Mutating a minibinder against a VapC toxin

The target was a type II toxin-antitoxin system VapC family toxin from Longimicrobium sp.

Target sequence: MFDTSALVKLYVVEPDSTTVRDMLRGAVAASASTQVIVCDFALPETVAALKQIVRSRTAARRGFSPAAFRRAVPQVWDDLTNGTPLLVVPASDYVHSAARIVEHHELRAPDAVHVATALGVERPVIFVSGDVEQCKVARAEGLEVIELAA

Starting minibinder: MSREERRAARQEEDNARLEELAEKGIILKRKMGAYAYDALFDLINAEDPDEYLAKYGPLFEGL

Co-folded model of the target and the binder:
Amino acid sequence: MFDTSALVKLYVVEPDSTTVRDMLRGAVAASASTQVIVCDFALPETVAALKQIVRSRTAARRGFSPAAFRRAVPQVWDDLTNGTPLLVVPASDYVHSAARIVEHHELRAPDAVHVATALGVERPVIFVSGDVEQCKVARAEGLEVIELAA
Amino acid sequence: MSREERRAARQEEDNARLEELAEKGIILKRKMGAYAYDALFDLINAEDPDEYLAKYGPLFEGL
């Protein structure tokens, strides 16, 4: 299960972007029956995150250009609407679980949806995220976590 | 052709070019198997996406 911070690394040069691509390579090679799981709300979040990276004027830290952004956006749409190799699940199925997570943890509602999604799928999943607070809450909820560098 | 007409024509050409690159990116993902996202990542971040795509010429024959 990838949250938005992990998904962004497929498109942008960031710490652990190679790690995330390796996970996708392994998932594609293993079988079509096991894919990387993402929430559909990751679509607007990923586009917003890529746009924020373009707007960052710290050239030494991020080389993601406006041209790269324009090339990436159609691919994000394709990945989250046509679902190969990603298994895209609806955020609406996990809203009640996300509300319980926010009640018991210090986590923003959109972030709680990603954790709730990982808890709600009917198979063993590893929660993969570069967000420290999501990883902390996912661990507290009993999920196995791979924490990526930010 | 007016100044406004020239700007509209360039934007339409730029949009058509982006649509072509998007289509080729989707083809790469479908054709590259396990390396789909390695190829896609390189296309997105390429300094010259056309030069990058030339490496995969056989995949795009007939397009």

Nothing was assayed, and every structure and effect on binding described here was predicted by a model.

The first mutant was I26Q/F41G/N45S. Binder I26 had rested on target D78, F41 on target Y11, V12, V13 and R21, and N45 had hydrogen-bonded to the target's Y11 backbone. Relative to the parent (the best design so far, here the starting one), the mutations made the predicted interaction much weaker. No reliable complex emerged. Replacing a ring with glycine removes packing surface and destabilizes helices, so F41G was a plausible but unproven cause.

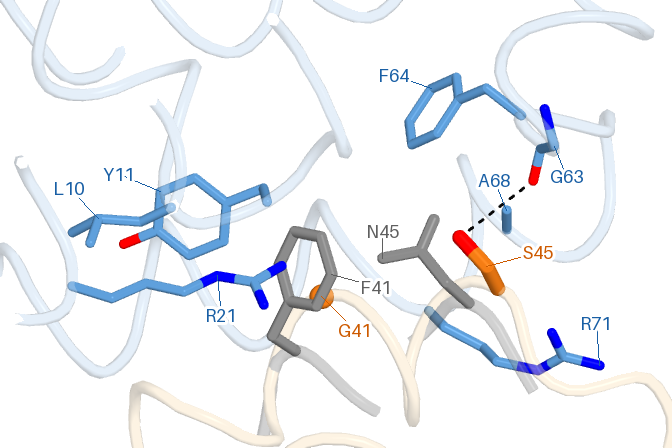
F41G and N45S (old side chains gray, new ones orange) beside target Y11, R21 and F64 (blue). Dashes in these pictures mark polar contacts in a single prediction; the discussion ignores those that don't recur across predictions.

D38M/L40Y/N45G altered the binder's second helix, where D38 formed salt bridges with target R21 and R25, L40 lay against target Y11 and Q75, and N45 bonded to the target backbone. According to the model, these mutations probably lowered affinity sharply. The mutant could not be placed with confidence. Methionine cannot balance two arginines, though the bulky tyrosine or flexible glycine may also have hurt.

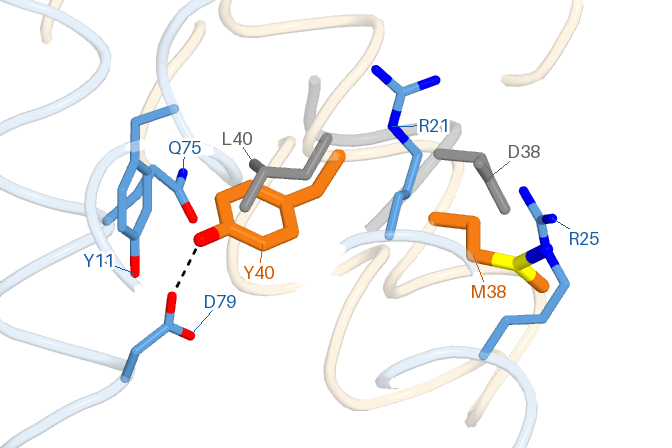
L40Y and D38M with target Y11, R21, R25 and Q75.

L18W/I26M/K29M changed the first helix. L18 had touched target R70 and I26 target D78, while K29 hydrogen-bonded to target Q75 and paired with D78 and D79. Predicted binding was far worse than the parent's. W18 lay on target R71 and M26 added target P74, but M29 only grazed target D79 and P85. Leaving the two aspartates without their lysine probably outweighed the added packing.

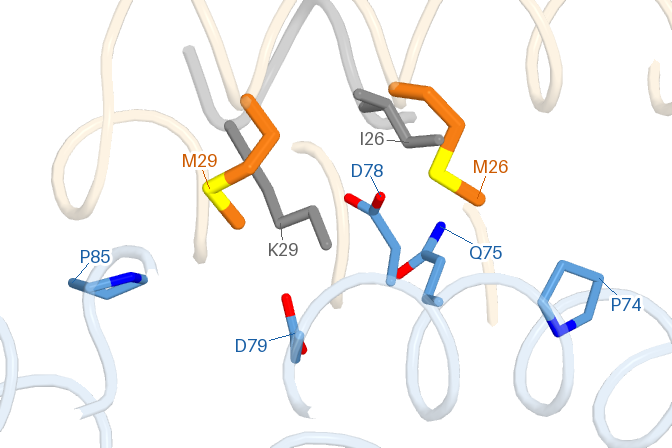
K29M and I26M with target P74, Q75, D78 and D79.

L40I replaced the leucine lying against target Y11 and Q75 with its isomer. Relative to the parent, predicted binding persisted essentially unchanged, and the mutation was not kept. I40 held Q75 but lost Y11, while binder I44 gained Q75, suggesting some tolerance for differently shaped aliphatic side chains.

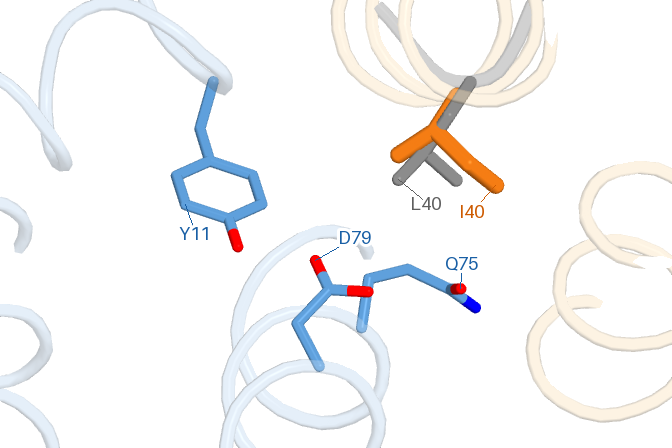
L40I with target Y11, Q75 and D79.

In Y35D/L40M/F41H, the outgoing Y35 had leaned on target R25, L40 on target Y11 and Q75, and F41 on target Y11, V12, V13 and R21. The mutations made the predicted interaction stronger, and this mutant became the parent. D35 formed a salt bridge with R25, and flexible M40 additionally reached target L10. H41 kept the phenylalanine's packing while hydrogen-bonding to R21 and the V12 backbone. Each change suited its surroundings, so none could be credited alone.

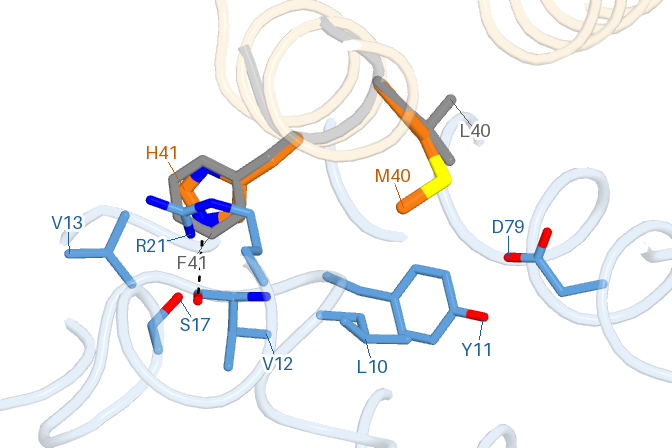
F41H and L40M with target L10, Y11, V12, V13 and R21.

Y37F/L43N came next. Y37 had packed against target L24, D79 and P85 and hydrogen-bonded to D79, while L43 bonded to target R71 through its backbone. Per the model, the pair probably reduced affinity greatly. F37 lay among target R21, L24, R25, V28 and P85, away from D79, and N43 added a hydrogen bond to R71. The missing tyrosine hydroxyl may have been costly, as may asparagine's poor fit to a helix.

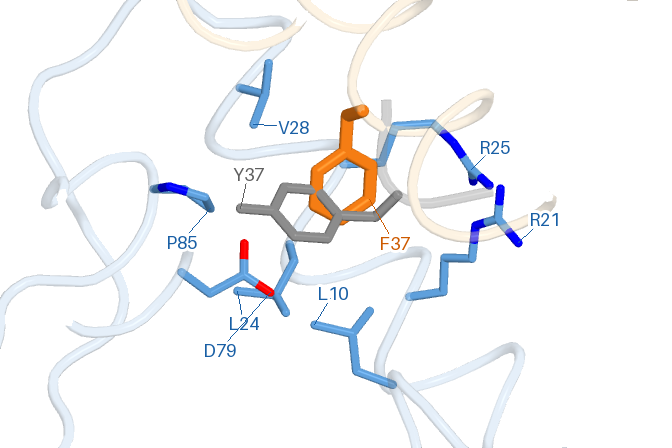
Y37F with target R21, L24, V28, D79 and P85.

R30S/H41D/L43N replaced R30, which paired with target D78 and bonded to the target's N82 backbone, along with H41 beside target Y11 to V13 and L43 beside target R71. Computed binding was far poorer than the parent's. No dependable binding arrangement was found. Serine cannot supply arginine's charge, nor aspartate histidine's ring surface, and either loss could have contributed.

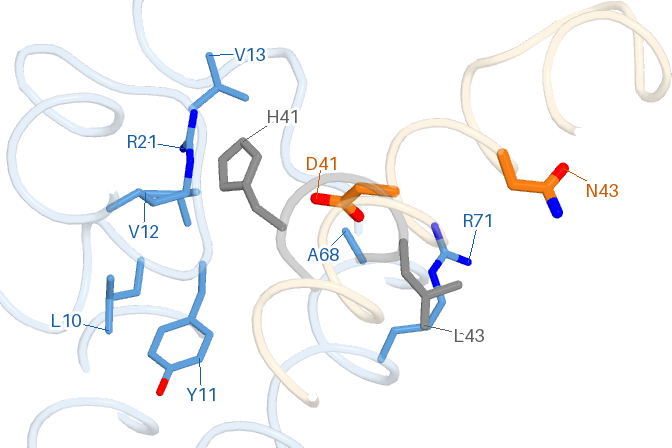
H41D and L43N laid onto the parent's pose, with target Y11, V12, R21 and R71.

L18I/R30Y/D38L changed a residue touching target R70 and the binder's charged partners for target D78 and for target R21 and R25. Predicted binding deteriorated severely, and the complex could not be modelled confidently. Removing salt bridges at two sites seemed a likelier cause than the conservative L18I.

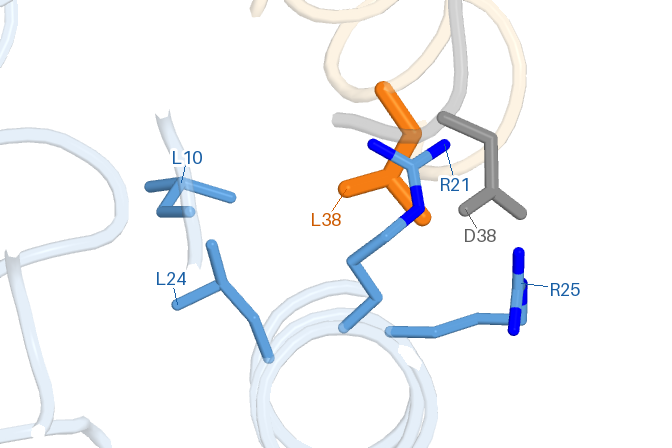
D38L with target R21, L24 and R25.

D38Y changed only the aspartate bridging target R21 and R25. Relative to the parent, it made the predicted interaction much weaker, leaving no credible pose. This single mutation suggested that the arginines needed a compact, negatively charged partner, consistent with the methionine and leucine mutants.

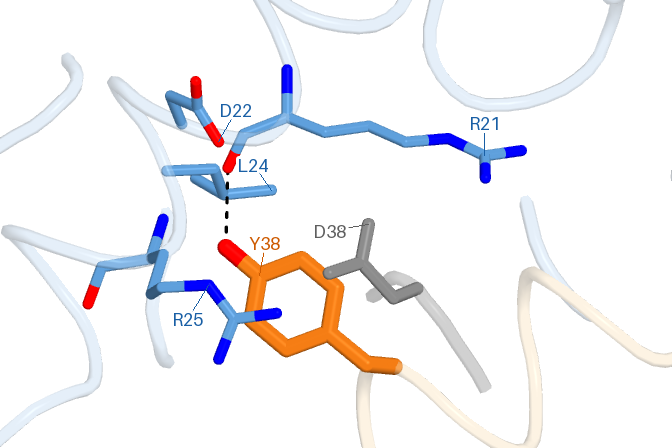
D38Y with target R21, D22, L24 and R25.

Y52F removed a hydroxyl from a third-helix residue that had no persistent target contact. The model indicated that it probably raised affinity, and it was carried forward. F52 also stayed off the target. Along the first helix, N15 gained target A67 and E19 gained target R70 and R71, while L18, L21 and A22 of the binder lost contacts. The same shifts had accompanied Y37F/L43N, so they did not readily explain the improvement.

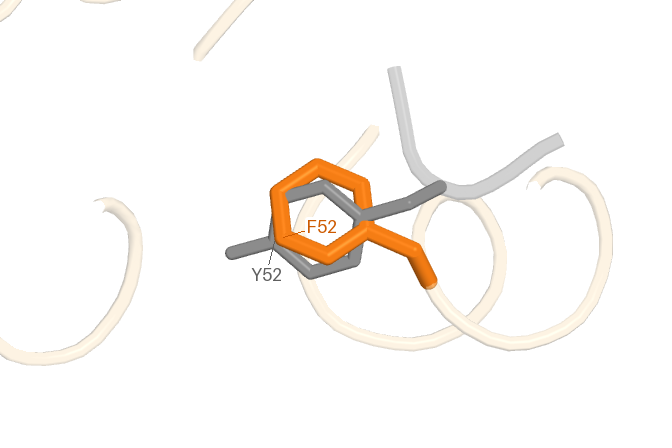
Y52F, with no target residue near enough to be drawn.

N15Q/H41L replaced the asparagine touching target A67 and the histidine bonded to target V12 and R21. Predicted binding was worse than the parent's. Q15 hydrogen-bonded to target R71. L41 still packed on target Y11, V12 and V13 but lost R21 and both hydrogen bonds, suggesting that hydrophobic contact alone served this site less well.

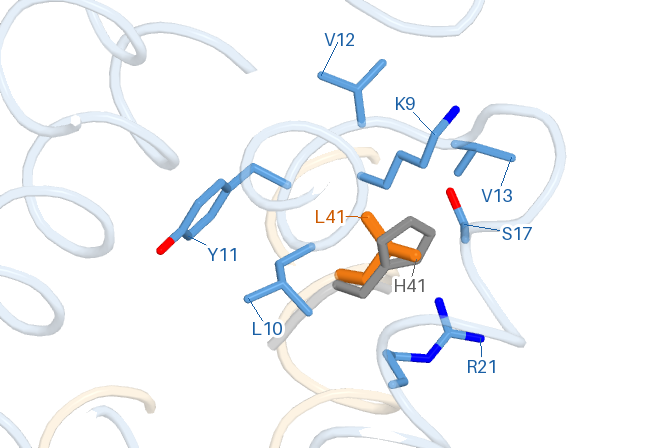
H41L with target Y11, V12, V13 and R21.

I26K/Y37W/N45I altered I26 against target D78, Y37 among target R21, L24, D79 and P85, and N45 beside target Y11 and V13. Relative to the parent, computed binding deteriorated markedly. K26 touched D78 without forming a salt bridge. W37 reached target V28 but lost the hydrogen bond to D79, which binder H41 took up, and I45 merely brushed the target. Losing the polar groups of Y37 and N45 was a plausible cause.

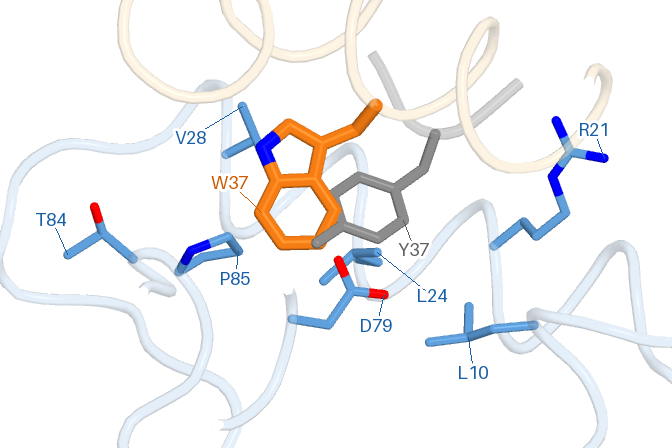
Y37W with target L24, V28, D79 and P85.

H41E/L43D put acids in place of the histidine contacting target Y11, V12, V13 and R21 and the leucine whose backbone bonded to target R71. The pair made the predicted interaction far weaker, and no trustworthy complex resulted. Nearby arginines were apparently not enough to favor acids, perhaps because these positions also needed packing surface.

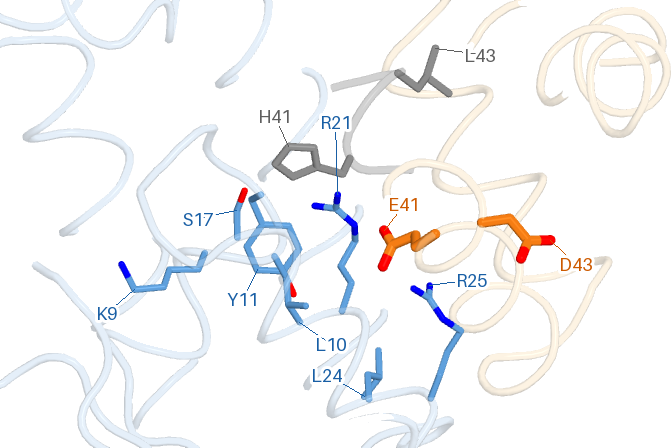
H41E and L43D laid onto the parent's pose, with target L10, Y11 and R21.

G25M/L43F enlarged binder G25, which had no lasting target contact, and L43, which met target R71 through its backbone. Per the model, the pair probably boosted affinity, and both mutations entered the parent. F43 kept the backbone bond and also packed on R71, whereas M25 only skimmed target Q75. Aromatic rings pack well against arginine, but replacing glycine may also have steadied the first helix.

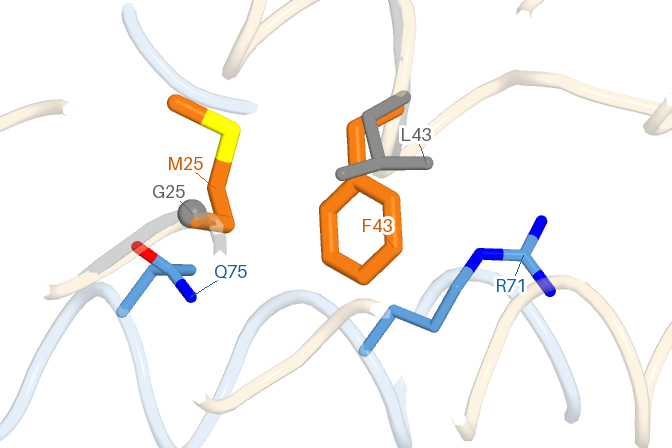
L43F and G25M with target R71 and Q75.

N15R/E19R/H41L replaced residues touching target A67, target R71 and the target's Y11 to V13 stretch, respectively. Predicted binding was much worse than the parent's. Neither new arginine held a contact, and L41 again packed without hydrogen bonds. Repulsion from target R70 and R71 may have compounded the loss of histidine.

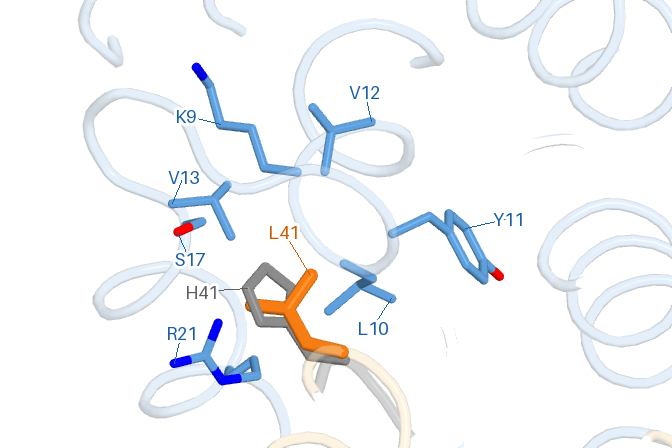
H41L with target Y11, V12, V13 and R21.

K29L/D38F/F43A removed the lysine paired with target D78 and D79, the aspartate paired with target R21 and R25, and the ring on target R71. Predicted binding deteriorated steeply, with no convincing placement of the binder. An aromatic residue at position 38 had been damaging by itself, so the other mutations' effects remained uncertain.

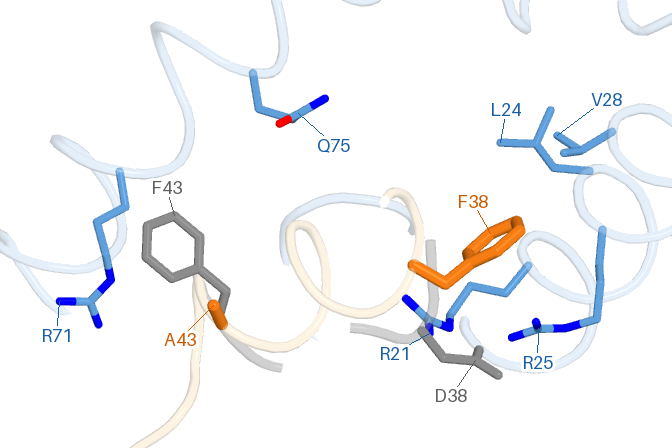
D38F and F43A with target R21, R25, R71 and Q75.

The best design therefore carried G25M/Y35D/L40M/F41H/L43F/Y52F. It had a confidently modelled interface and was predicted to bind far better than the starting design.

Final minibinder: MSREERRAARQEEDNARLEELAEKMIILKRKMGADAYDAMHDFINAEDPDEFLAKYGPLFEGL

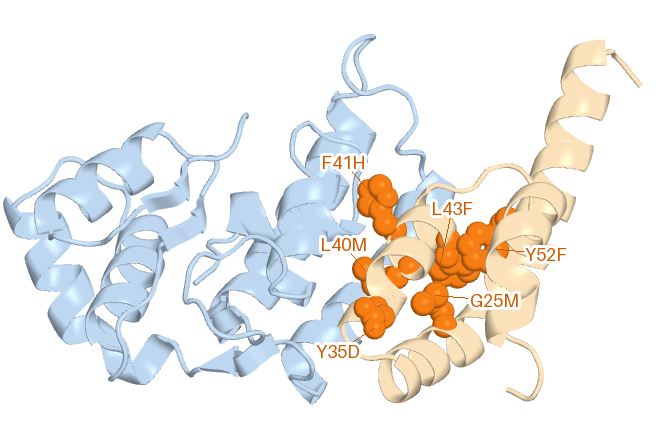
The final complex, with the target pale blue, the binder pale orange and side chains differing from the start as orange spheres.

The predictions favored a binder that matched the target's charges: D38 against target R21 and R25, and K29 and R30 against the acidic patch at target D78 and D79. Between these sites they favored rings that could both pack and hydrogen-bond, with Y37 reaching target D79 and H41 reaching target V12 and R21. Nonpolar M40 and I44 flanked target Y11, F43 lay on target R71, and N45 bonded to the target backbone. M25, D35 and F52 were retained without clear roles in the final interface.

The clearest thing to avoid was replacing the acid at binder position 38 with a bulky neutral residue. On weaker evidence from combined mutations, the predictions also disfavored removing the positive charges at 29 and 30, losing the hydrogen bonds of 37 and 45, putting glycine, leucine or an acid at 41, placing small or polar residues at 43, and adding arginines opposite target R70 and R71.